The target is a DUF177 domain-containing protein from an unclassified deltaproteobacterium, possibly one domain of a longer chain.

Target sequence: MKVHLNSIPTGSHLEVDLSLTRDEANMMLEEVGGCELLSDLEARARLEREGTRVTLAGELSAVVAASCRRCLKDLETNLDVDFRTTFLPLPELLPEEDEEELELTSEDVELSHYEGDELDLIPLIRETLLLEIDPSPLCNENCKGLCSKCGDDLNQRECGCDRASYDLRWSALQDLKKKPN

The binder is a 69-residue minibinder built mainly from two helices.

Starting binder sequence: NAMIAYLIEMLRKKARLRRRFARLLERASGSKRERIAEIIEHIDEKMAKFFYMLGFVIEQERRRRARRQ

This is the structural model for those sequences.
Amino acid sequence: MKVHLNSIPTGSHLEVDLSLTRDEANMMLEEVGGCELLSDLEARARLEREGTRVTLAGELSAVVAASCRRCLKDLETNLDVDFRTTFLPLPELLPEEDEEELELTSEDVELSHYEGDELDLIPLIRETLLLEIDPSPLCNENCKGLCSKCGDDLNQRECGCDRASYDLRWSALQDLKKKPN
Amino acid sequence: NAMIAYLIEMLRKKARLRRRFARLLERASGSKRERIAEIIEHIDEKMAKFFYMLGFVIEQERRRRARRQ
């Protein structure tokens, strides 16, 4: 979805609603892979323009498919995400001389660049989704997972297999997920 | 893998942006310095999430190749 700068006079704002059907949203994500939506993607944003600078504040909602990282049970994750960015034209982000003239506000924590006279919201939405998705959630905190020898769901029964060292590799992936928190 | 390439490119972009703000931080003072520090912290939080996702995707690809052998 592209928003033309002429749609937002300087000193003014524009509110946009974006609704992608499940199929459209999954096509947007298929270019990069990594997740599948189970719902339509709904987003709304307010864009405020001052000169060549456009601040965006928005909300995004979707339902994402996932699998439990221990037992591989199919899960659904509801996403409700607030996001914000400031769009700046390319010269404001690149030349070193222009870095001293960069004016920052309390809202300028996330920055995006644009070229020409259009703002493309799809890359922003894609990035927002991918940053908020937990790619390997748990179905519950106490999930026992699958037996490494026979594949049985250990939450339902004990299979009696000797599994001394299999979980070390899976534990390393879980530790990687925890570090950002 | 298209997801791996995407994540690497996003990390490269964020690292480039972080380097620019690190240079600005060296010359900044007062409230401008505090604002630049917040921006750098936000970039670091996003890079950490991208690194985590990248590690997960690489491990999943390794497991898929091992099963095919």

The site on the target is a greasy surface edged with acid. Leu130 and Leu131 lie on a helix beside Glu127 and Glu132. A strand offers Glu110 and Leu111, and the surrounding loops bring Glu31 to Gly34, Leu93 to Pro95, Glu99 to Leu104, Val109, and Pro135. In the starting binder, helix 1 lays Met3 and Tyr6 near target Val32 and Leu130, with Lys14, Arg20 and Phe21 further along. Helix 2 contributes Ile39, Lys46, Lys49, Phe50 and Phe56. Nothing here was measured in a laboratory: the structures are predicted, and each effect is called from the prediction model's own score for the interface. Each variant is built on the current lead, the best design so far.

The first variant combines Arg27Leu, late in helix 1, with Lys49Met, in the middle of helix 2. Arg27 only grazes target Glu99, while Lys49 rests against target Leu131. The pair is predicted to be badly damaging, and the lead stays unchanged. The model no longer places the binder with confidence, so there are no new contacts to read. Both swaps remove positive charge facing an acidic target, which may contribute.

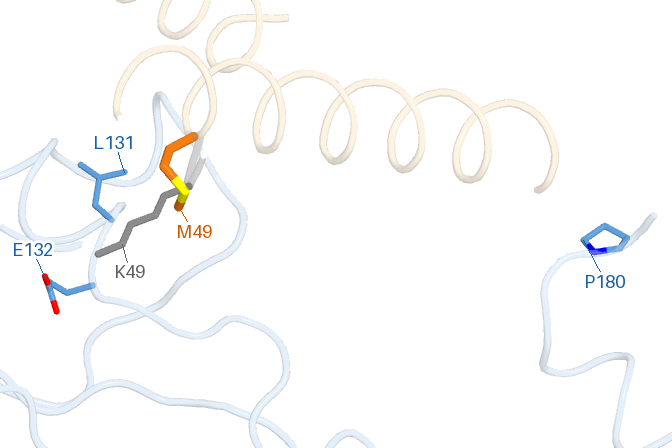
Lys49Met near target Leu131 and Glu132, with the old side chain in gray, the new one in orange and the target's residues in blue. Dashes in these pictures mark polar contacts in a single prediction; a bond that most other predictions lack is treated as absent in the text.

The next variant joins Lys49Met to Arg63Tyr, near the end of helix 2. Lys49 touches target Leu131, and Arg63 lies against target Trp170. This variant ranks worse, so neither swap is kept. Met49 still covers Leu131, but Tyr63 finds no lasting partner and the whole binder shifts. The loss of Arg63's contact is a plausible factor, though the two swaps cannot be separated.

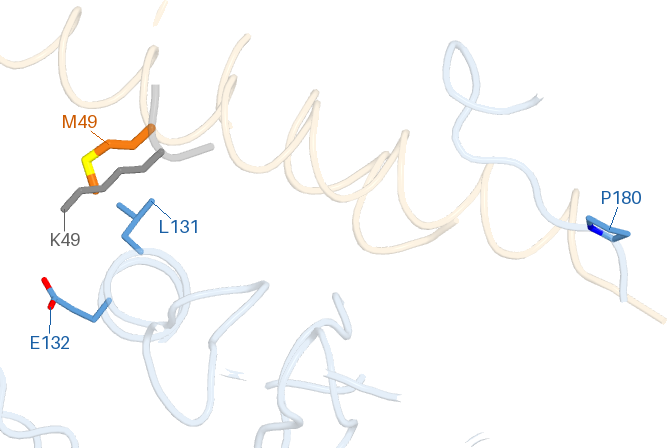
Lys49Met, drawn with target residues Leu131, Glu132 and Pro180.

Lys49Phe comes alone. It replaces the lysine over target Leu131 with a large aromatic ring. The variant is far less likely to bind, by the model, and the lead keeps Lys49. No trustworthy placement emerges, so the ring's contacts are unknown. One inference is that a bulky, uncharged side chain fits poorly where a flexible, charged one sat close to target acids.

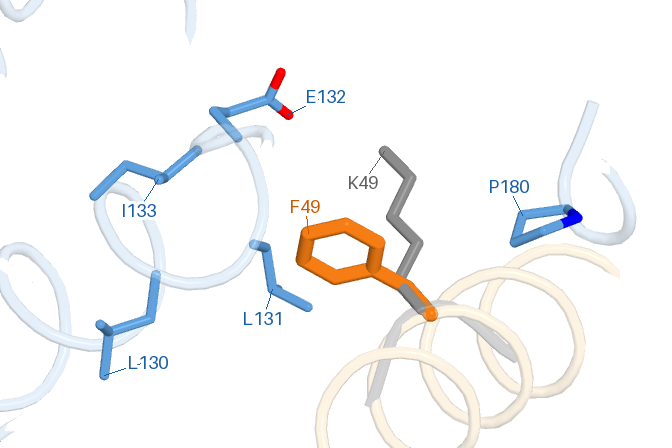
Lys49Phe laid onto the earlier design's pose, with target residues Leu130, Leu131, Glu132 and Ile133.

Ala2Pro, at the start of helix 1, is paired with Lys32Arg, at the start of helix 2. Ala2 just brushes target Glu31 and Val32, and Lys32 has no steady partner. Together the swaps are predicted to strengthen binding, and both carry forward into a new lead. Pro2 now packs against Val32, and the Arg32 side chain hydrogen-bonds to the backbone of target Leu102. Either gain could matter; the pair does not show which.

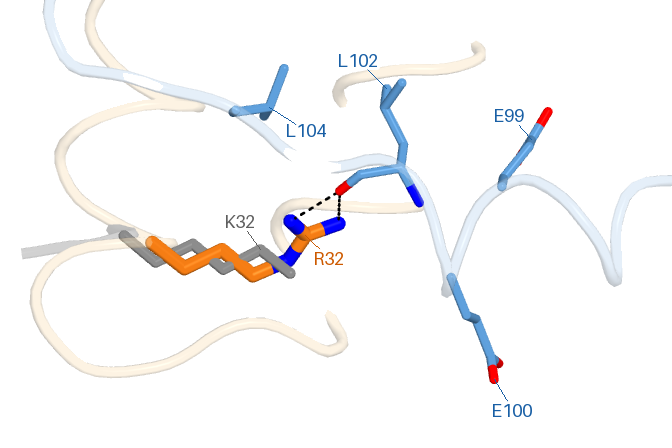
Lys32Arg beside target residues Glu99, Glu100, Leu102 and Leu104.

The next variant changes two lysines, with Lys14Asn in helix 1 and Lys46Met in helix 2. Both lysines form salt bridges with target Glu110 and Glu127, and Lys46 also packs on Leu131. The double swap is expected to be a far weaker binder, and the lead stands. The predicted placement is too uncertain to supply new contacts. Removing two positive charges from a pair of glutamates is the likely problem, although the share of each is unknown.

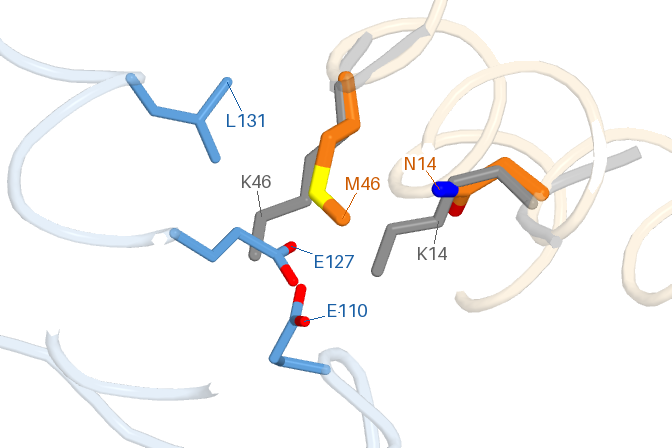
Lys46Met and Lys14Asn laid onto the earlier design's pose, with target residues Glu110, Glu127 and Leu131.

Phe51Arg sits on helix 2 at a position with no steady contact to the target. The swap is predicted to be advantageous and joins the lead. Arg51 does not touch the target either. Elsewhere, Lys49 gains a salt bridge with target Glu132 and Ile39 reaches Val109, while Pro2 and Tyr6 lose their packing on Val32. These mixed shifts do not clearly explain the gain; replacing a greasy side chain with a charged one away from the interface may simply suit the binder itself.

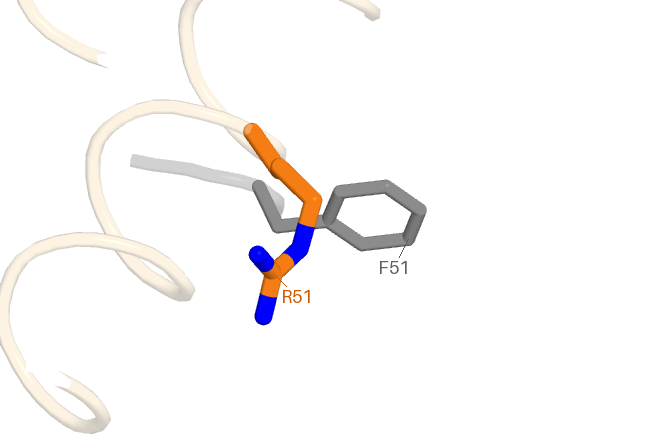
Phe51Arg on the binder, with no target residue close enough to be drawn.

Pro2His and Tyr6Gln alter the first turns of helix 1. Pro2 now only skims target Glu31, whereas Tyr6 packs on target Arg126 and Leu130. This variant ranks far worse, and both original residues remain. His2 has no steady contact, and Gln6 scarcely meets Arg126. The lost packing of the tyrosine ring is a reasonable suspect, but the histidine changed at the same time.

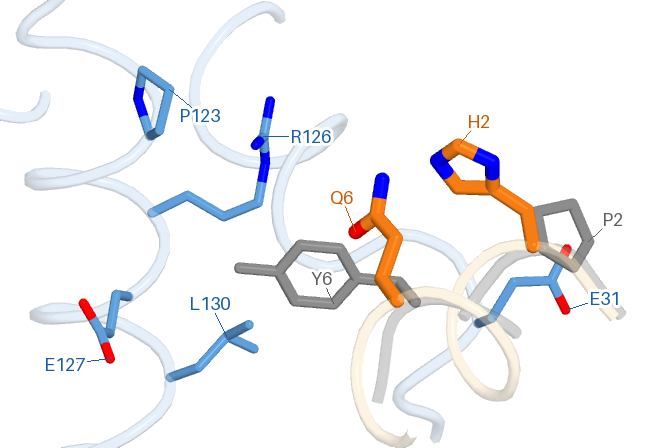
Tyr6Gln and Pro2His, with target residues Glu31, Arg126, Glu127 and Leu130.

Arg16Ala in helix 1 is joined by His42Asn in helix 2. Arg16 has no steady target contact, and His42 packs on target Val109. The model ranks the variant better, so both swaps enter the lead. Asn42 keeps the packing on Val109, and its side chain adds hydrogen bonds to that residue's backbone and to Glu110. Ala16 comes just within reach of Leu94. The new polar contacts offer a likely reason, though Arg16Ala may also have helped.

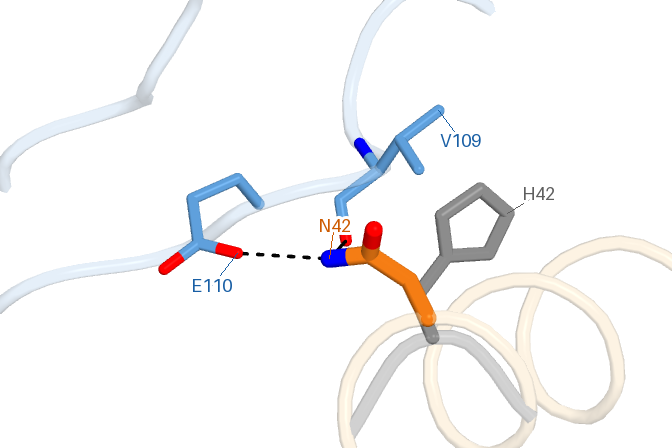
His42Asn beside target residues Val109 and Glu110.

Tyr6Met is tested with Gln60Asn, which lies towards the end of helix 2. Tyr6 packs on target Arg126 and Leu130, and Gln60 on target Gly33. The combination is predicted to weaken binding greatly, and the lead is unchanged. Met6 retains Arg126 but not Leu130, while the Asn60 side chain gains a hydrogen bond to the backbone of Val32. That new bond does not rescue the design; losing the aromatic ring at position 6 may be the cost.

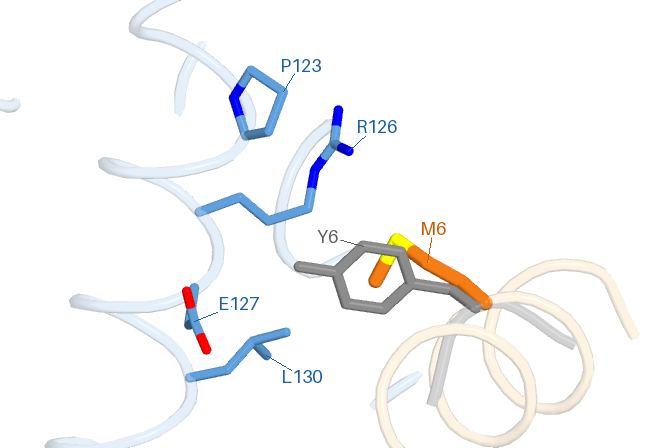
Tyr6Met among target residues Pro123, Arg126, Glu127 and Leu130.

Another double variant carries Tyr6Gln and Gln60Glu. The residues replaced are the tyrosine on target Arg126 and Leu130 and the glutamine on target Gly33. It is far less likely to bind, by the model, and neither swap is adopted. Gln6 hardly reaches Arg126, and Glu60 barely meets Val32. Nearby, binder Arg64 loses its salt bridge with target Glu31. A smaller greasy contact and an added negative charge near Glu31 could both hurt.

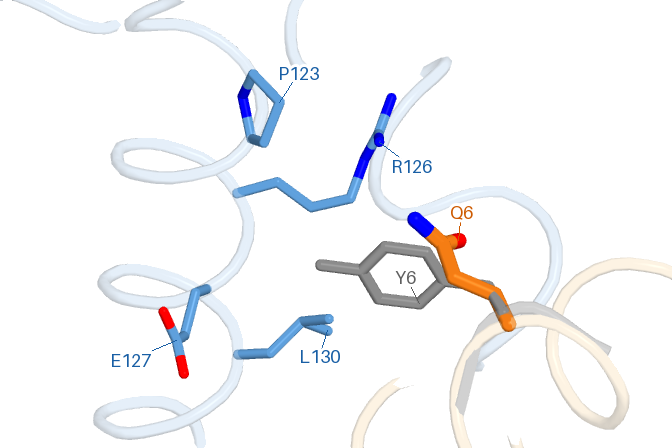
Tyr6Gln among target residues Pro123, Arg126, Glu127 and Leu130.

Met3Leu exchanges one greasy side chain for another near the start of helix 1. Met3 packs on target Glu31, Val32 and Leu130. The swap is predicted to be tolerated, with no real change in rank, and the lead keeps Met3. Leu3 holds on to Val32 alone, and the Arg64 salt bridge with Glu31 disappears. The similar greasy character may be enough here, despite the smaller set of contacts.

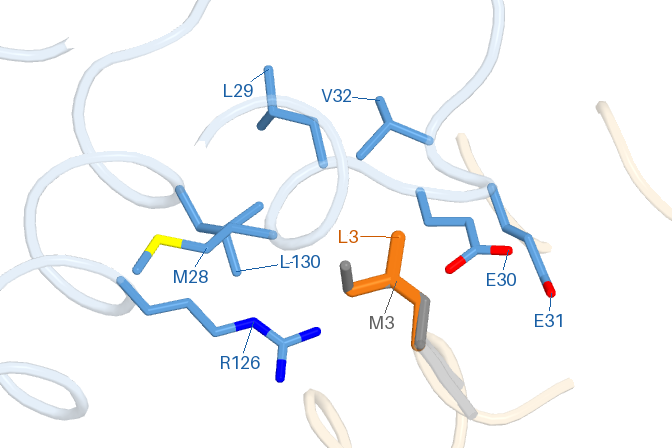
Met3Leu near target residues Glu31, Val32, Arg126 and Leu130.

Ile39Leu and Phe56Thr both fall in helix 2. Ile39 packs on target Leu104, Asp108, Val109 and Leu111; Phe56 covers Val32, Gly33, Pro135 and Ser136. Together they are predicted to be severely damaging, so the lead retains both residues. Leu39 keeps most of its contacts, but Thr56 touches only Pro135. The shrunken contact at position 56 is the more visible loss, though the swaps were not tested apart.

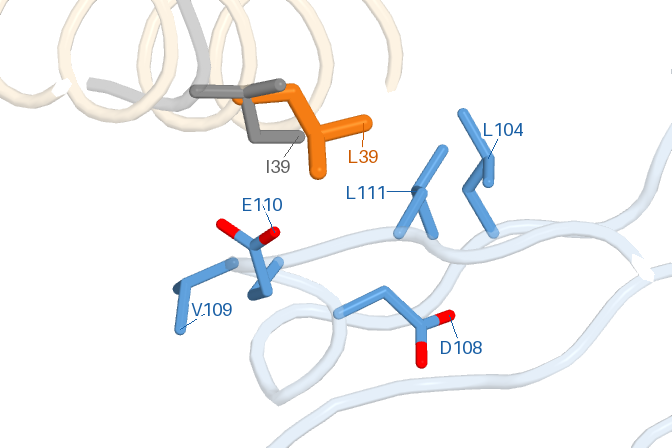
Ile39Leu beside target residues Leu104, Asp108, Val109 and Leu111.

Phe21Met, in helix 1, replaces a ring that packs on target Leu93, Leu102, Leu104 and Leu111. The variant is expected to be a weaker binder, and Phe21 stays. Met21 packs only on Leu111. Since this swap stands alone, the result points to position 21 itself, where the broad aromatic ring probably fills the leucine pocket better than a slimmer chain.

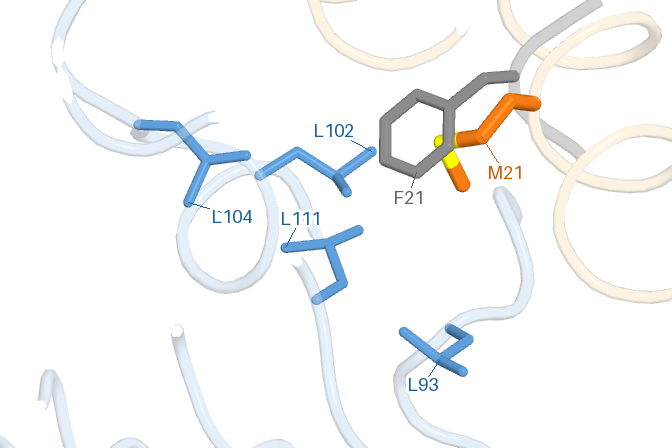
Phe21Met among target residues Leu93, Leu102, Leu104 and Leu111.

Arg32Tyr, at the start of helix 2, removes an arginine that forms a salt bridge with target Glu101 and hydrogen-bonds to the backbone of Leu102. The swap ranks far worse, leaving Arg32 in the lead. Tyr32 preserves the bond to Leu102 and packs on Glu101 and Leu104, so contact as such is not lacking. What it cannot supply is positive charge opposite Glu101, the likeliest reason for the drop.

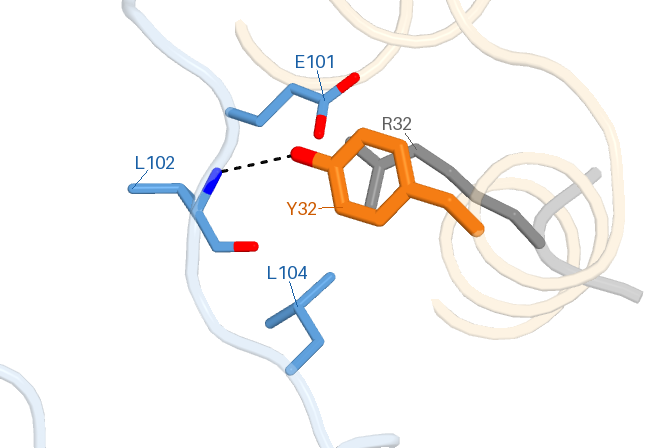
Arg32Tyr beside target residues Glu101, Leu102 and Leu104.

Arg20Glu in helix 1 accompanies Arg64Gln in helix 2. Arg20 forms a salt bridge with target Glu99, packs on Pro95, and hydrogen-bonds to the backbones of Glu92, Leu93 and Glu100; Arg64 forms a salt bridge with Glu31. The double swap is predicted to weaken binding greatly, and neither part is kept. Glu20 merely packs on Leu94, and Gln64 has no steady partner. Placing negative charge among target glutamates probably causes repulsion, while the second swap loses another charge pair.

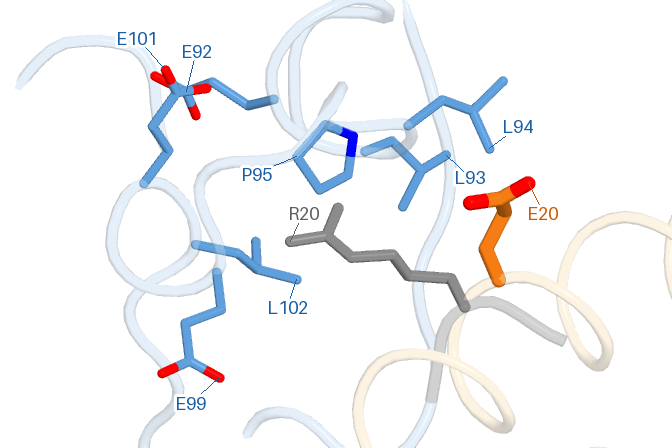
Arg20Glu among target residues Glu92, Leu94, Pro95 and Glu99.

Lys49Leu puts a compact greasy side chain over target Leu131, where the lysine packs. By the model, this variant is much less likely to bind, so Lys49 remains. Leu49 still packs on Leu131, yet the binder shifts and the Asn42 hydrogen bond to the Val109 backbone is lost. Greasy contact alone evidently does not replace lysine in the prediction; its positive charge near Glu132 may be what is missed.

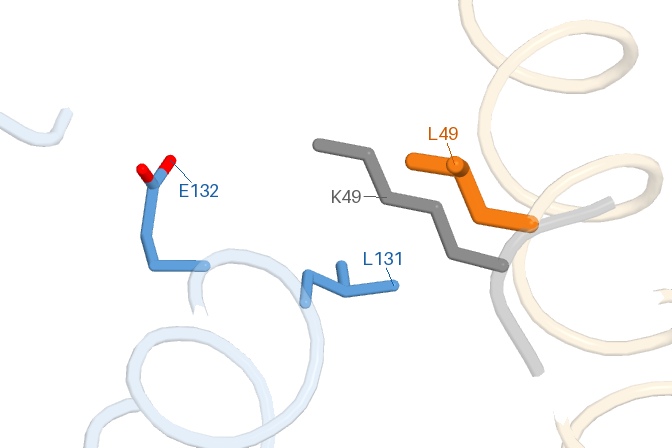
Lys49Leu beside target residues Leu131 and Glu132.

Arg27Lys, late in helix 1, is combined with Arg35Gln, early in helix 2. Arg27 only skims target Glu99, and Arg35 packs on Leu104 and Ser106. The pair is predicted to be tolerated, ranking level with the lead, which is left as it was. Lys27 lightly meets Glu100. Gln35 still packs on Leu104, and its side chain gains a hydrogen bond to the backbone of Thr105. Retained charge at 27 and a replacement polar contact at 35 may explain the even result.

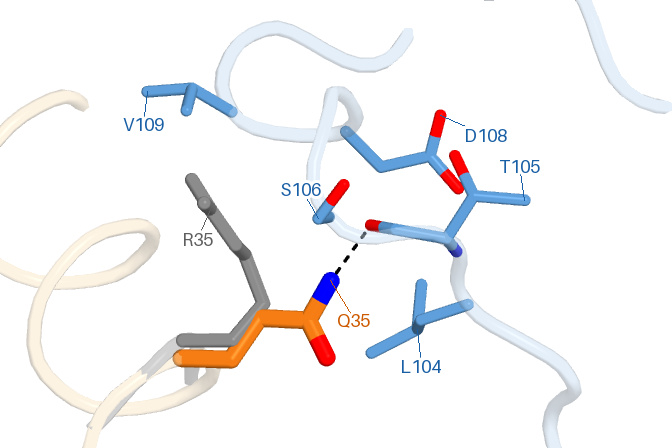
Arg35Gln near target residues Leu104, Thr105, Ser106 and Val109.

The overall best design is therefore the lead carrying Ala2Pro, Lys32Arg, Phe51Arg, Arg16Ala and His42Asn. It is predicted to be a far stronger binder than the starting design, with a confidently modelled interface.

Final binder sequence: NPMIAYLIEMLRKKAALRRRFARLLERASGSRRERIAEIIENIDEKMAKFRYMLGFVIEQERRRRARRQ

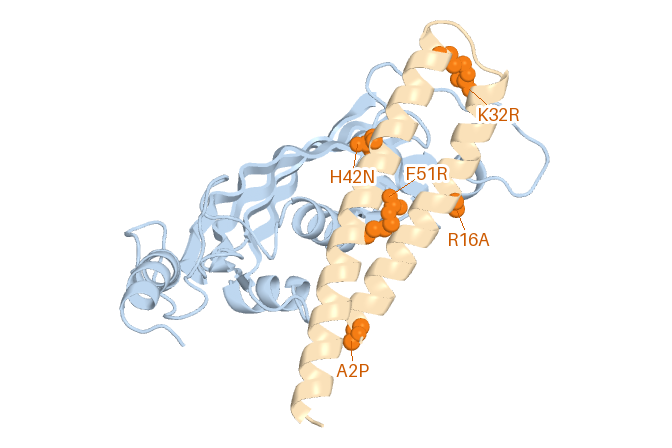
The whole final complex, with the target in pale blue, the binder in pale orange, and the side chains that differ from the start as orange spheres.

For this target, the predictions favor a binder that pairs greasy side chains with positive charge. Phe21 has the clearest greasy role, filling the pocket of target Leu93, Leu102, Leu104 and Leu111 better than methionine does. Tyr6 also looks important against Arg126 and Leu130: glutamine and methionine both accompany large losses there, though always alongside another swap. Phe56 may matter similarly near Pro135, but it was changed only together with Ile39. Position 3 is more forgiving, accepting methionine or leucine.

Around that core, the target's glutamates favor lysine and arginine. Arg32 suits the edge at Glu101 and Leu102, and tyrosine is a poor substitute. Lys49 is favored over leucine and phenylalanine when each is tested alone, and methionine also fares badly in pairs, so a greasy neighbor such as Leu131 does not by itself call for a greasy partner. Lys14 with Lys46, and Arg20 with Arg64, appear valuable as pairs, but their separate contributions remain open. At position 42, asparagine is a promising polar partner for Val109 and Glu110, with the caveat that it arrived with Arg16Ala. Positions 27 and 35 seem adaptable when polar character is kept.

The main things to avoid, by these predictions, are negative charge facing the target's acidic rim, loss of the lysines and arginines that answer it, and trimming of the large rings that cover its greasy patches. Positions away from the target deserve attention too: Phe51Arg is predicted to help without touching it, for reasons the contacts leave unsettled.